Substitutions in a minibinder against a Bet v I/major latex protein domain

The starting design was a helical minibinder of 65 residues that rested its first and third helices against a Bet v I/major latex protein domain-containing protein from Caryophyllales. All structures and effects described here were computed and remain unverified by experiment.

Target: MAQLRKLEGEVEVKCSAEMLFKMNMAKQPNIPNICSNMCRVEAHQDGKSEYLIERIEANDEKNKIIHRSAIDGDIMKTHCKTFSSTLYIIPKGHACCVVKITLEYEKMNEDAPEPHQLLHFGLAIFKDLARHLTNAN

Starting binder: SISEEEAYKVISEGFKLALKDNYTKEEVEELIKKLKKAEKDIGPNPRIQQLIGMAIAPLELKLNQ

Predicted structure:
């Protein structure tokens, strides 16, 4: 039986939770024959282009919590049978917040890699976003 | 090709415009073109490509109003 696994990480950023949440709600450009779910493009790996199709399962704008599940993509073919993520943007006073990302997944098999790189990528994206939003003031 | 620094500059311009209430559709269209060019010119760089997509989406919403 595959076990449901969990990875978590967080980063504190100097950006208001409201601004950061607003910019994270971007809709992806339409991709032909694909649902209106967010699409994320990963770097090429071994000459292959990687992609991920996600559906927003819950969007709590008041508490700034977004839960997404993967419905298709390379990660579901090579790493995980199931994969979902939860984004929390937690206010921490004036123009500060903590971005927390929780990944929940079942590995394809025991030899499949853990998705640490996806966690690090997500946290890095929010650090960059926060930096550029505060520079745009 | 472009440098990461150049790509980040265009990304910052995108976020700045996305946050403005006063803008013209011409400004938005021009910036979307710059962002798409940067996405092509940077090559396979998932972090920058993701940030570019996050900037383009709210700009496209402005065009559809």
């Amino acid at each position: 039986m595959a076990q449901l696994r969990k990875l978590e990480g967080e980063v504190e950023v100097k950006c208001s939770a409201e601004m950061l949440f607003k910019m994270n709600m971007a809709k992806q450009p339409n991709i032909p024959n694909i649902c209106s779910n967010m699409c994320r493009v990963e770097a090429h790996q071994d000459g292959k282009s990687e992609y991920l199709i996600e559906r927003i399962e819950a969007n709590d704008e008041k508490n700034k919590i977004i839960h997404r599940s993967a419905i298709d993509g390379d990660i579901m073919k090579t790493h995980c049978k199931t994969f979902s993520s939860t984004l929390y943007i937690i206010p921490k006073g004036h123009a500060c917040c903590v971005v927390k990302i929780t990944l929940e997944y079942e590995k394809m098999n025991e030899d499949a890699p853990e998705p640490h790189q996806l966690l690090h990528f997500g946290l890095a994206i929010f650090k960059d976003l926060a930096r550029h939003l505060t520079n745009a003031n | 090709s472009i440098s990461e620094e150049e790509a980040y500059k265009v990304i910052s311009e995108g976020f700045k415009l996305a946050l403005k209430d006063n803008y013209t559709k011409e400004e938005v269209e021009e910036l979307i073109k710059k962002l798409k060019k940067a996405e092509k010119d940077i090559g396979p760089n998932p972090r920058i490509q993701q940030l570019i997509g996050m900037a383009i989406a709210p700009l496209e919403l402005k065009l559809n109003q």

On binder helix 1, Phe15 lay among target Met23, Leu129, His132 and Leu133, while Tyr8 and Ser12 hydrogen-bonded to target Asp128 and His132, respectively. On helix 3, Arg47 formed a salt bridge with target Asp128, and binder Gln50, Leu51 and Met54 gathered around target Ile125. Each design was made from, and compared with, the best so far, termed the template.

With Y8L and A57D, engagement was predicted to be impaired. Binder Tyr8 had touched target Asp128 and His132, and binder Ala57 had rested on target Ala26 and Lys27. Leucine cannot supply tyrosine's hydrogen bond, but no reliable pose emerged to implicate either substitution.

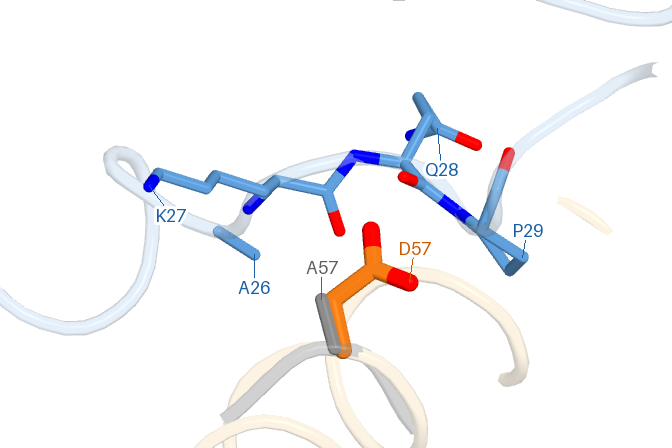
A57D overlaid on the template pose near target Ala26 and Lys27, with the old side chain gray, the new orange and target residues blue. Throughout, dashed lines are the polar contacts of just the one model drawn; the description keeps to bonds found in a majority of the models.

The Q50D variant was modelled to engage less strongly than the template and could not be placed with confidence. Binder Gln50 had lain against target Phe121 and Ile125, a nonpolar surface probably ill suited to a shorter, charged side chain.

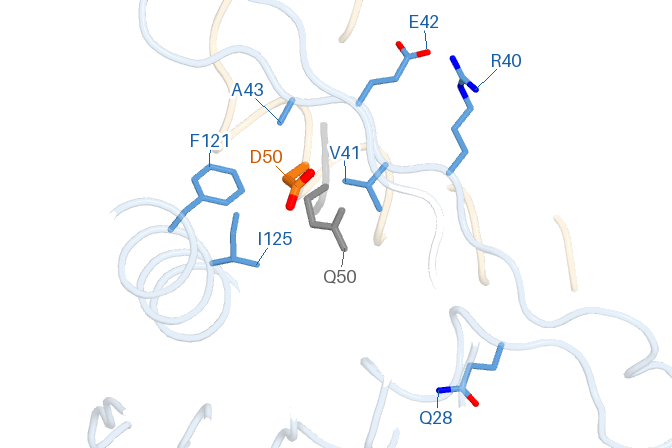
Q50D near target Phe121 and Ile125.

Compared with the template, the binder carrying S12N and A57E showed little change in predicted affinity and was not retained. Binder Asn12 lost serine's hydrogen bond to target His132, and binder Glu57 touched target Lys27 but not Ala26. New contacts of binder Ile11 and Ala18, with target His132 and Met23 respectively, may have compensated.

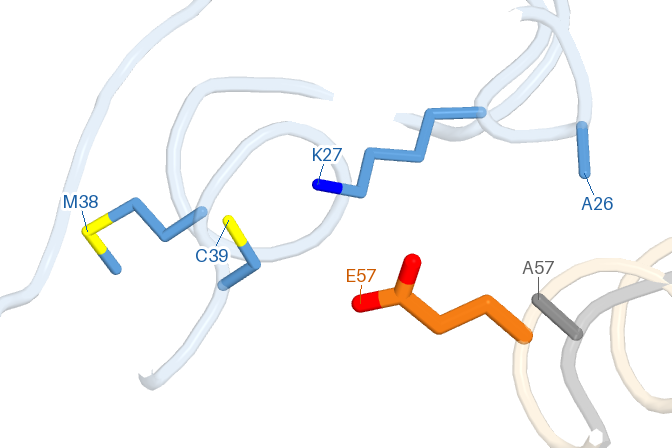
A57E near target Ala26 and Lys27.

Taking on R47F and Q50M was expected to impair engagement. Phenylalanine cannot reproduce the salt bridge from binder Arg47 to target Asp128, nor can methionine match glutamine's polarity. The pose was uncertain, and the two effects could not be separated.

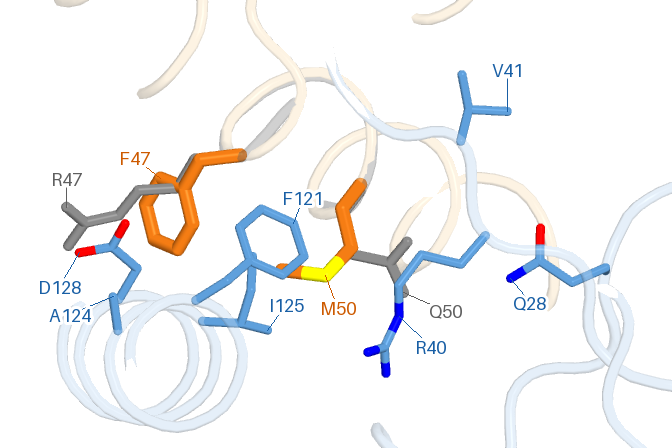
R47F and Q50M overlaid on the template pose near target Phe121, Ile125 and Asp128.

The A57G and L61I variant was predicted to engage about as strongly as the template, which was kept. Binder Gly57 only grazed target Ala26, and binder Ile61 made no persistent contact. Elsewhere, binder Ala18 reached target Met23 and binder Leu19 reached target Met19, perhaps offsetting the loss.

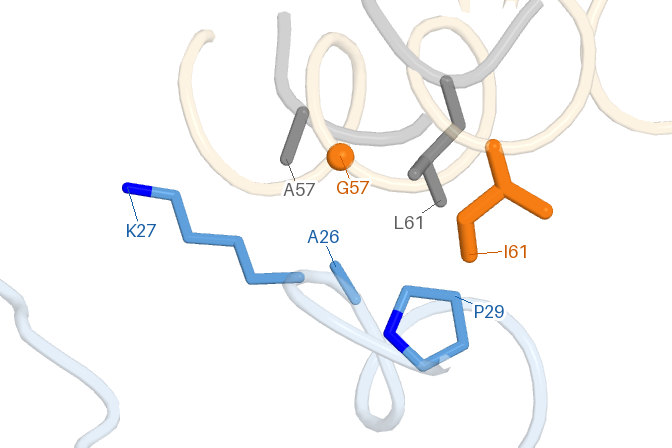
A57G and L61I near target Ala26, Lys27 and Pro29.

Relative to the template, Y8W left computed affinity essentially unchanged and was not adopted. The tryptophan lay against target Asp128 and His132 without tyrosine's hydrogen bond to Asp128, suggesting that this bond was dispensable.

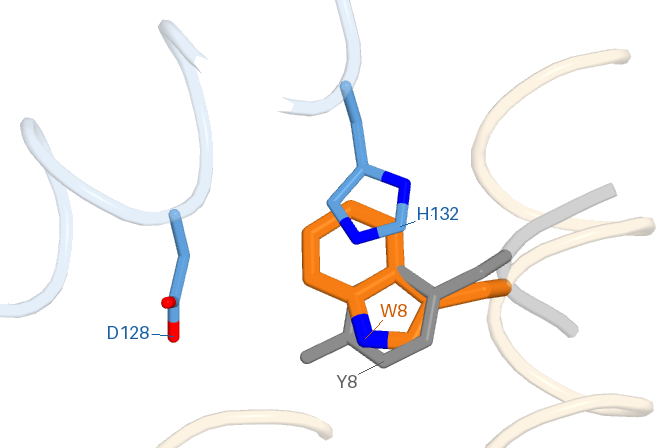
Y8W near target Asp128 and His132.

With F15P and K16Y, engagement was predicted to suffer. Binder Phe15 had occupied the hydrophobic patch around target Met23 and Leu129, and binder Lys16 had touched target Ala136. Proline removes the ring and tends to disrupt helices, a plausible cause, although it was not tested alone and no dependable pose was obtained.

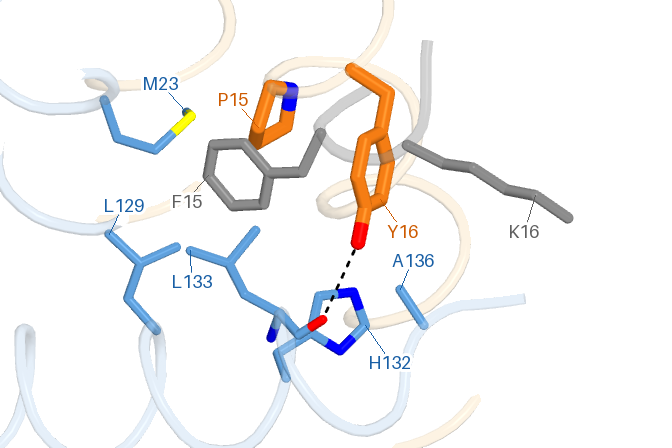
F15P and K16Y near target Met23, Leu129, His132, Leu133 and Ala136.

The G53L and L61S variant was modelled to engage far more strongly and became the template. Neither new residue touched the target consistently, so direct contacts did not explain the gain. Binder Ala18, Leu19 and Arg47 gained contacts with target Met23, Met19 and Phe121, respectively. Replacing glycine may have steadied helix 3, but neither substitution could be credited alone.

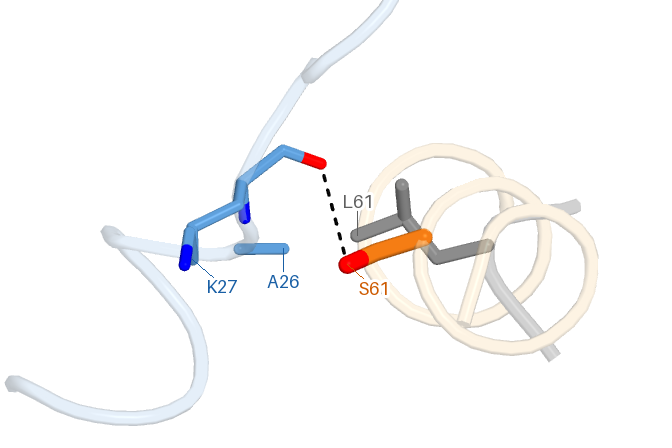
L61S near target Ala26 and Lys27.

Against this template, the binder carrying S61Y showed a loss of predicted affinity. Serine had made no lasting contact, and tyrosine merely brushed target Lys27. The ring apparently added bulk with little return, although the contacts gave no clear cause.

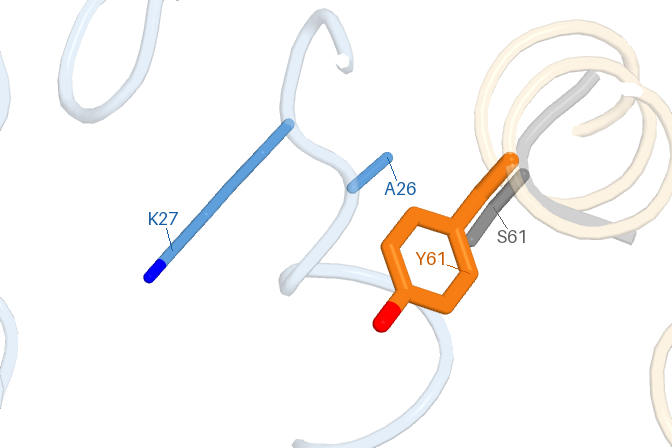
S61Y near target Ala26 and Lys27.

Introducing K16W and A57E was expected to impair engagement severely. Binder Lys16 had grazed target Ala136, and binder Ala57 had rested on target Ala26; the variant had no trustworthy pose. The earlier tolerance of A57E cast suspicion on the tryptophan, but that result involved a different template and partner substitution.

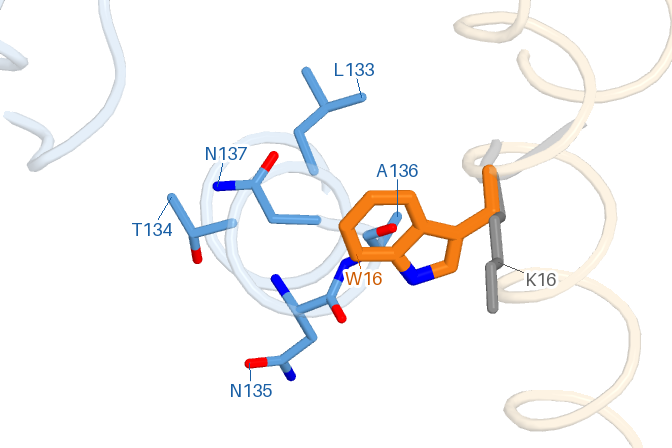
K16W overlaid on the template pose near target Leu133, Asn135 and Ala136.

The Q50H variant was predicted to engage less strongly than the template. Binder Gln50 by now touched target Met38 and hydrogen-bonded to its backbone, whereas histidine kept only the contacts with target Phe121 and Ile125. Together with Q50D, this suggested a need for glutamine's reach and neutral amide.

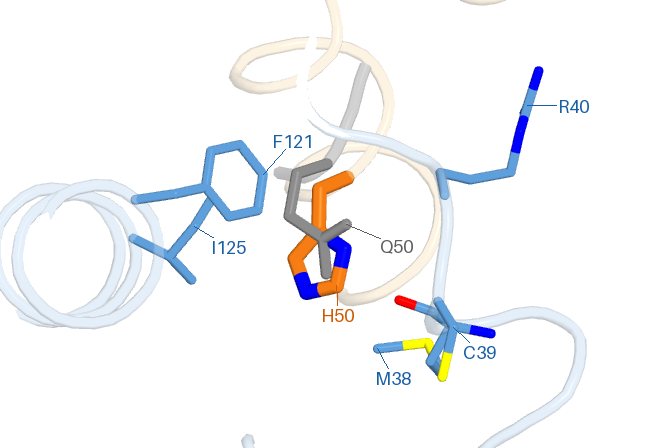
Q50H near target Met38, Phe121 and Ile125.

In comparison with the template, the binder carrying F15V and R47M lost computed affinity. The smaller binder Val15 retained target Met23 and Leu133 but no longer reached Leu129 or His132. Binder Met47 touched target Ala124, Ile125 and Asp128 without a salt bridge. The pose shifted, and binder Ser12 and Gln50 lost their hydrogen bonds; either substitution might have been responsible.

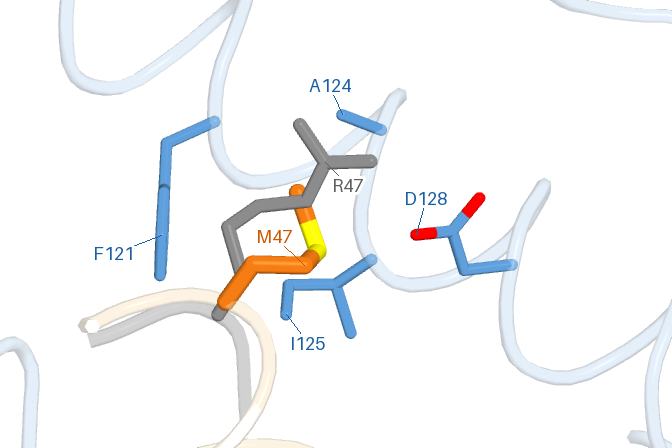
R47M near target Phe121, Ala124, Ile125 and Asp128.

With A18L, engagement was predicted to weaken. Leucine touched target Met23 as alanine had, and binder Leu51 gained contact with target Ile125. The contacts did not account for the decline, though the site may favor a small residue.

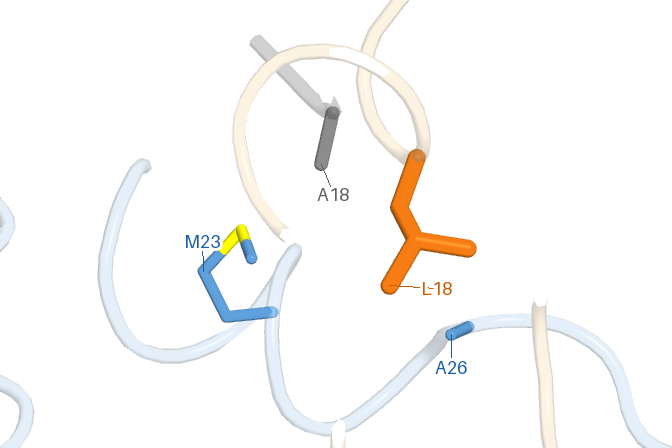
A18L near target Met23 and Ala26.

The E60S variant was modelled to engage about as strongly as the template and was set aside. Glutamate had made no stable contact, and serine only skimmed target Pro29. Binder Ile11 and Pro46 gained contacts, while binder Gln50 lost its bond to the target Met38 backbone.

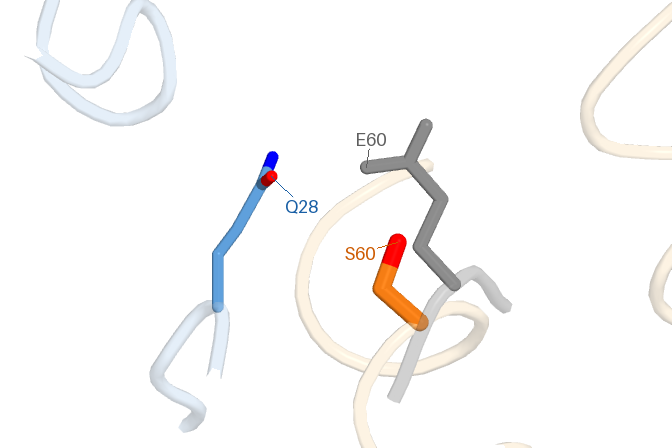
E60S near target Gln28.

Relative to the template, the binder carrying L19H and P46E showed a large loss of predicted affinity. Binder Leu19 had covered target Met19 and Met23, and binder Pro46 had met target Val41 and Phe121. Both substitutions brought polar groups to nonpolar contacts, a possible explanation that the uncertain pose could not confirm.

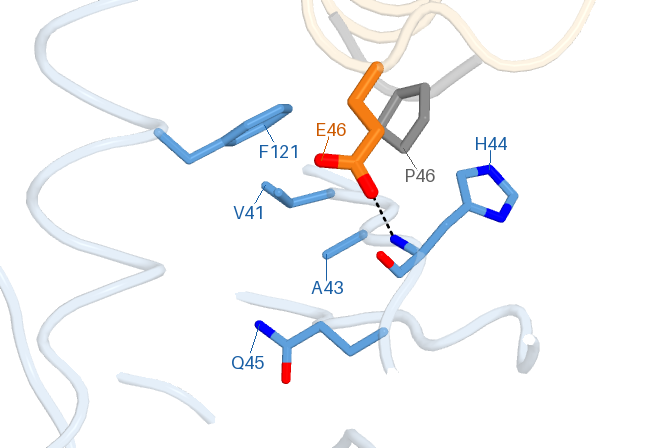
P46E near target Val41 and Phe121.

Taking on Y8N was expected to enhance engagement greatly, and this design became the template. In the preceding template, binder Tyr8 had simply leaned on target His132; asparagine kept that contact and added a hydrogen bond. Binder Ile11 also reached this histidine, while binder Ala18 left target Met23. Since tryptophan had offered no advantage, a compact polar partner for the imidazole appeared more useful than aromatic bulk.

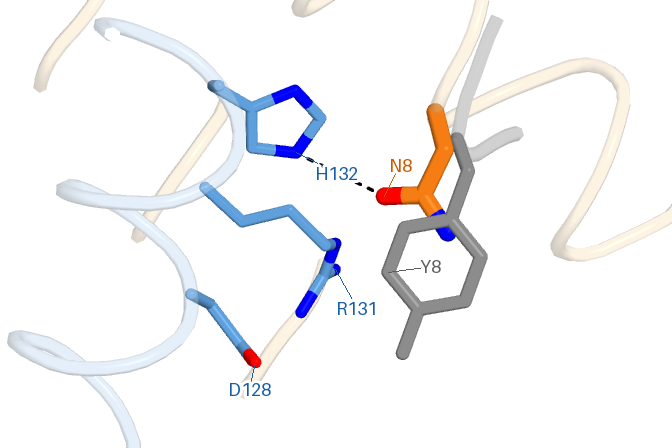
Y8N near target Asp128, Arg131 and His132.

The S12T and K36E variant was predicted to engage more strongly than the template and replaced it. Binder Thr12 preserved the hydrogen bond to target His132 and, with its extra methyl group, settled against target Asn135 and Ala136. On helix 2, where lysine had made no steady contact, binder Glu36 formed a salt bridge with target Lys27. Binder Leu53 also gained a backbone-to-backbone hydrogen bond with that residue. Either substitution, or both, could have contributed.

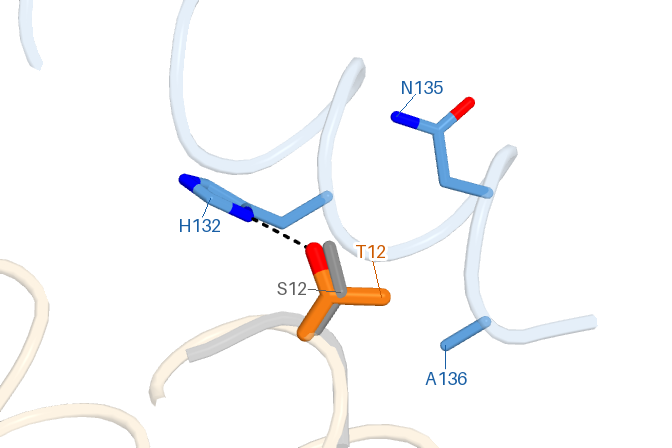
S12T near target His132, Asn135 and Ala136.

Compared with that template, the binder carrying N8Y and T12N showed a large loss of computed affinity. Both hydrogen bonds to target His132 disappeared: binder Tyr8 only rested on the ring, and binder Asn12 scarcely reached it or target Asn135 and Ala136. A salt bridge from binder Glu60 to target Lys27 was also lost. Reversing Y8N probably explained at least part of the decline.

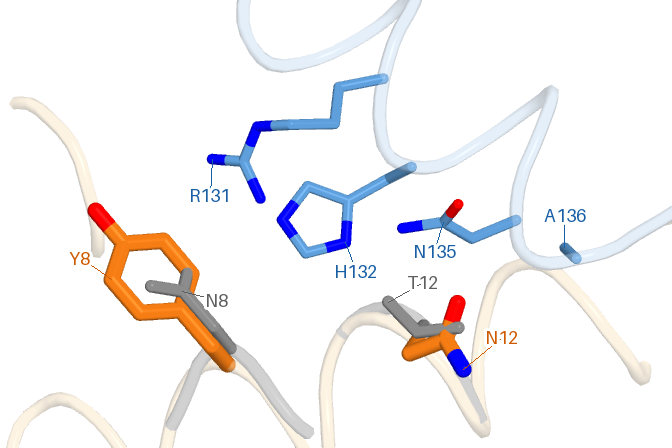
N8Y and T12N near target Arg131, His132, Asn135 and Ala136.

The best design overall carried Y8N, S12T, K36E, G53L and L61S. Its interface was modelled with confidence, and it was predicted to bind far better than the starting design.

Final binder: SISEEEANKVITEGFKLALKDNYTKEEVEELIKKLEKAEKDIGPNPRIQQLILMAIAPLESKLNQ

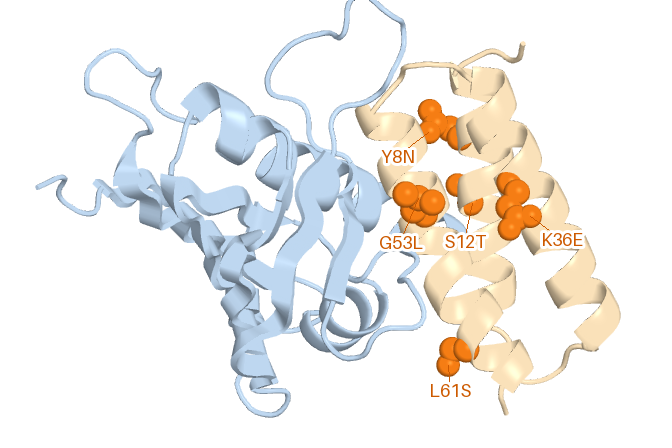
The final complex, with the target pale blue, the binder pale orange and the substituted side chains as orange spheres.

Taken together, the predictions favored compact hydrogen-bonding residues, binder Asn8 and Thr12, at target His132, beside a hydrophobic anchor of binder Phe15 and Leu19 over target Met19, Met23, Leu129 and Leu133. On helix 3, they favored binder Pro46 against target Phe121, binder Arg47 paired with target Asp128, and binder Gln50 reaching from target Phe121 and Ile125 to Asn37 and the Met38 backbone. Binder Leu51, Leu53 and Met54 supplied nonpolar packing, while Glu36 and Glu60 complemented target Lys27, although Glu60 had been dispensable in an earlier template.

The predictions disfavored aromatic residues in place of binder Asn8, aspartate or histidine at position 50, and added bulk at positions 18 and 61. Designs that removed the ring at binder position 15 or the charge at 47, or made 19 and 46 polar, also fared worse, though that evidence came only from paired substitutions.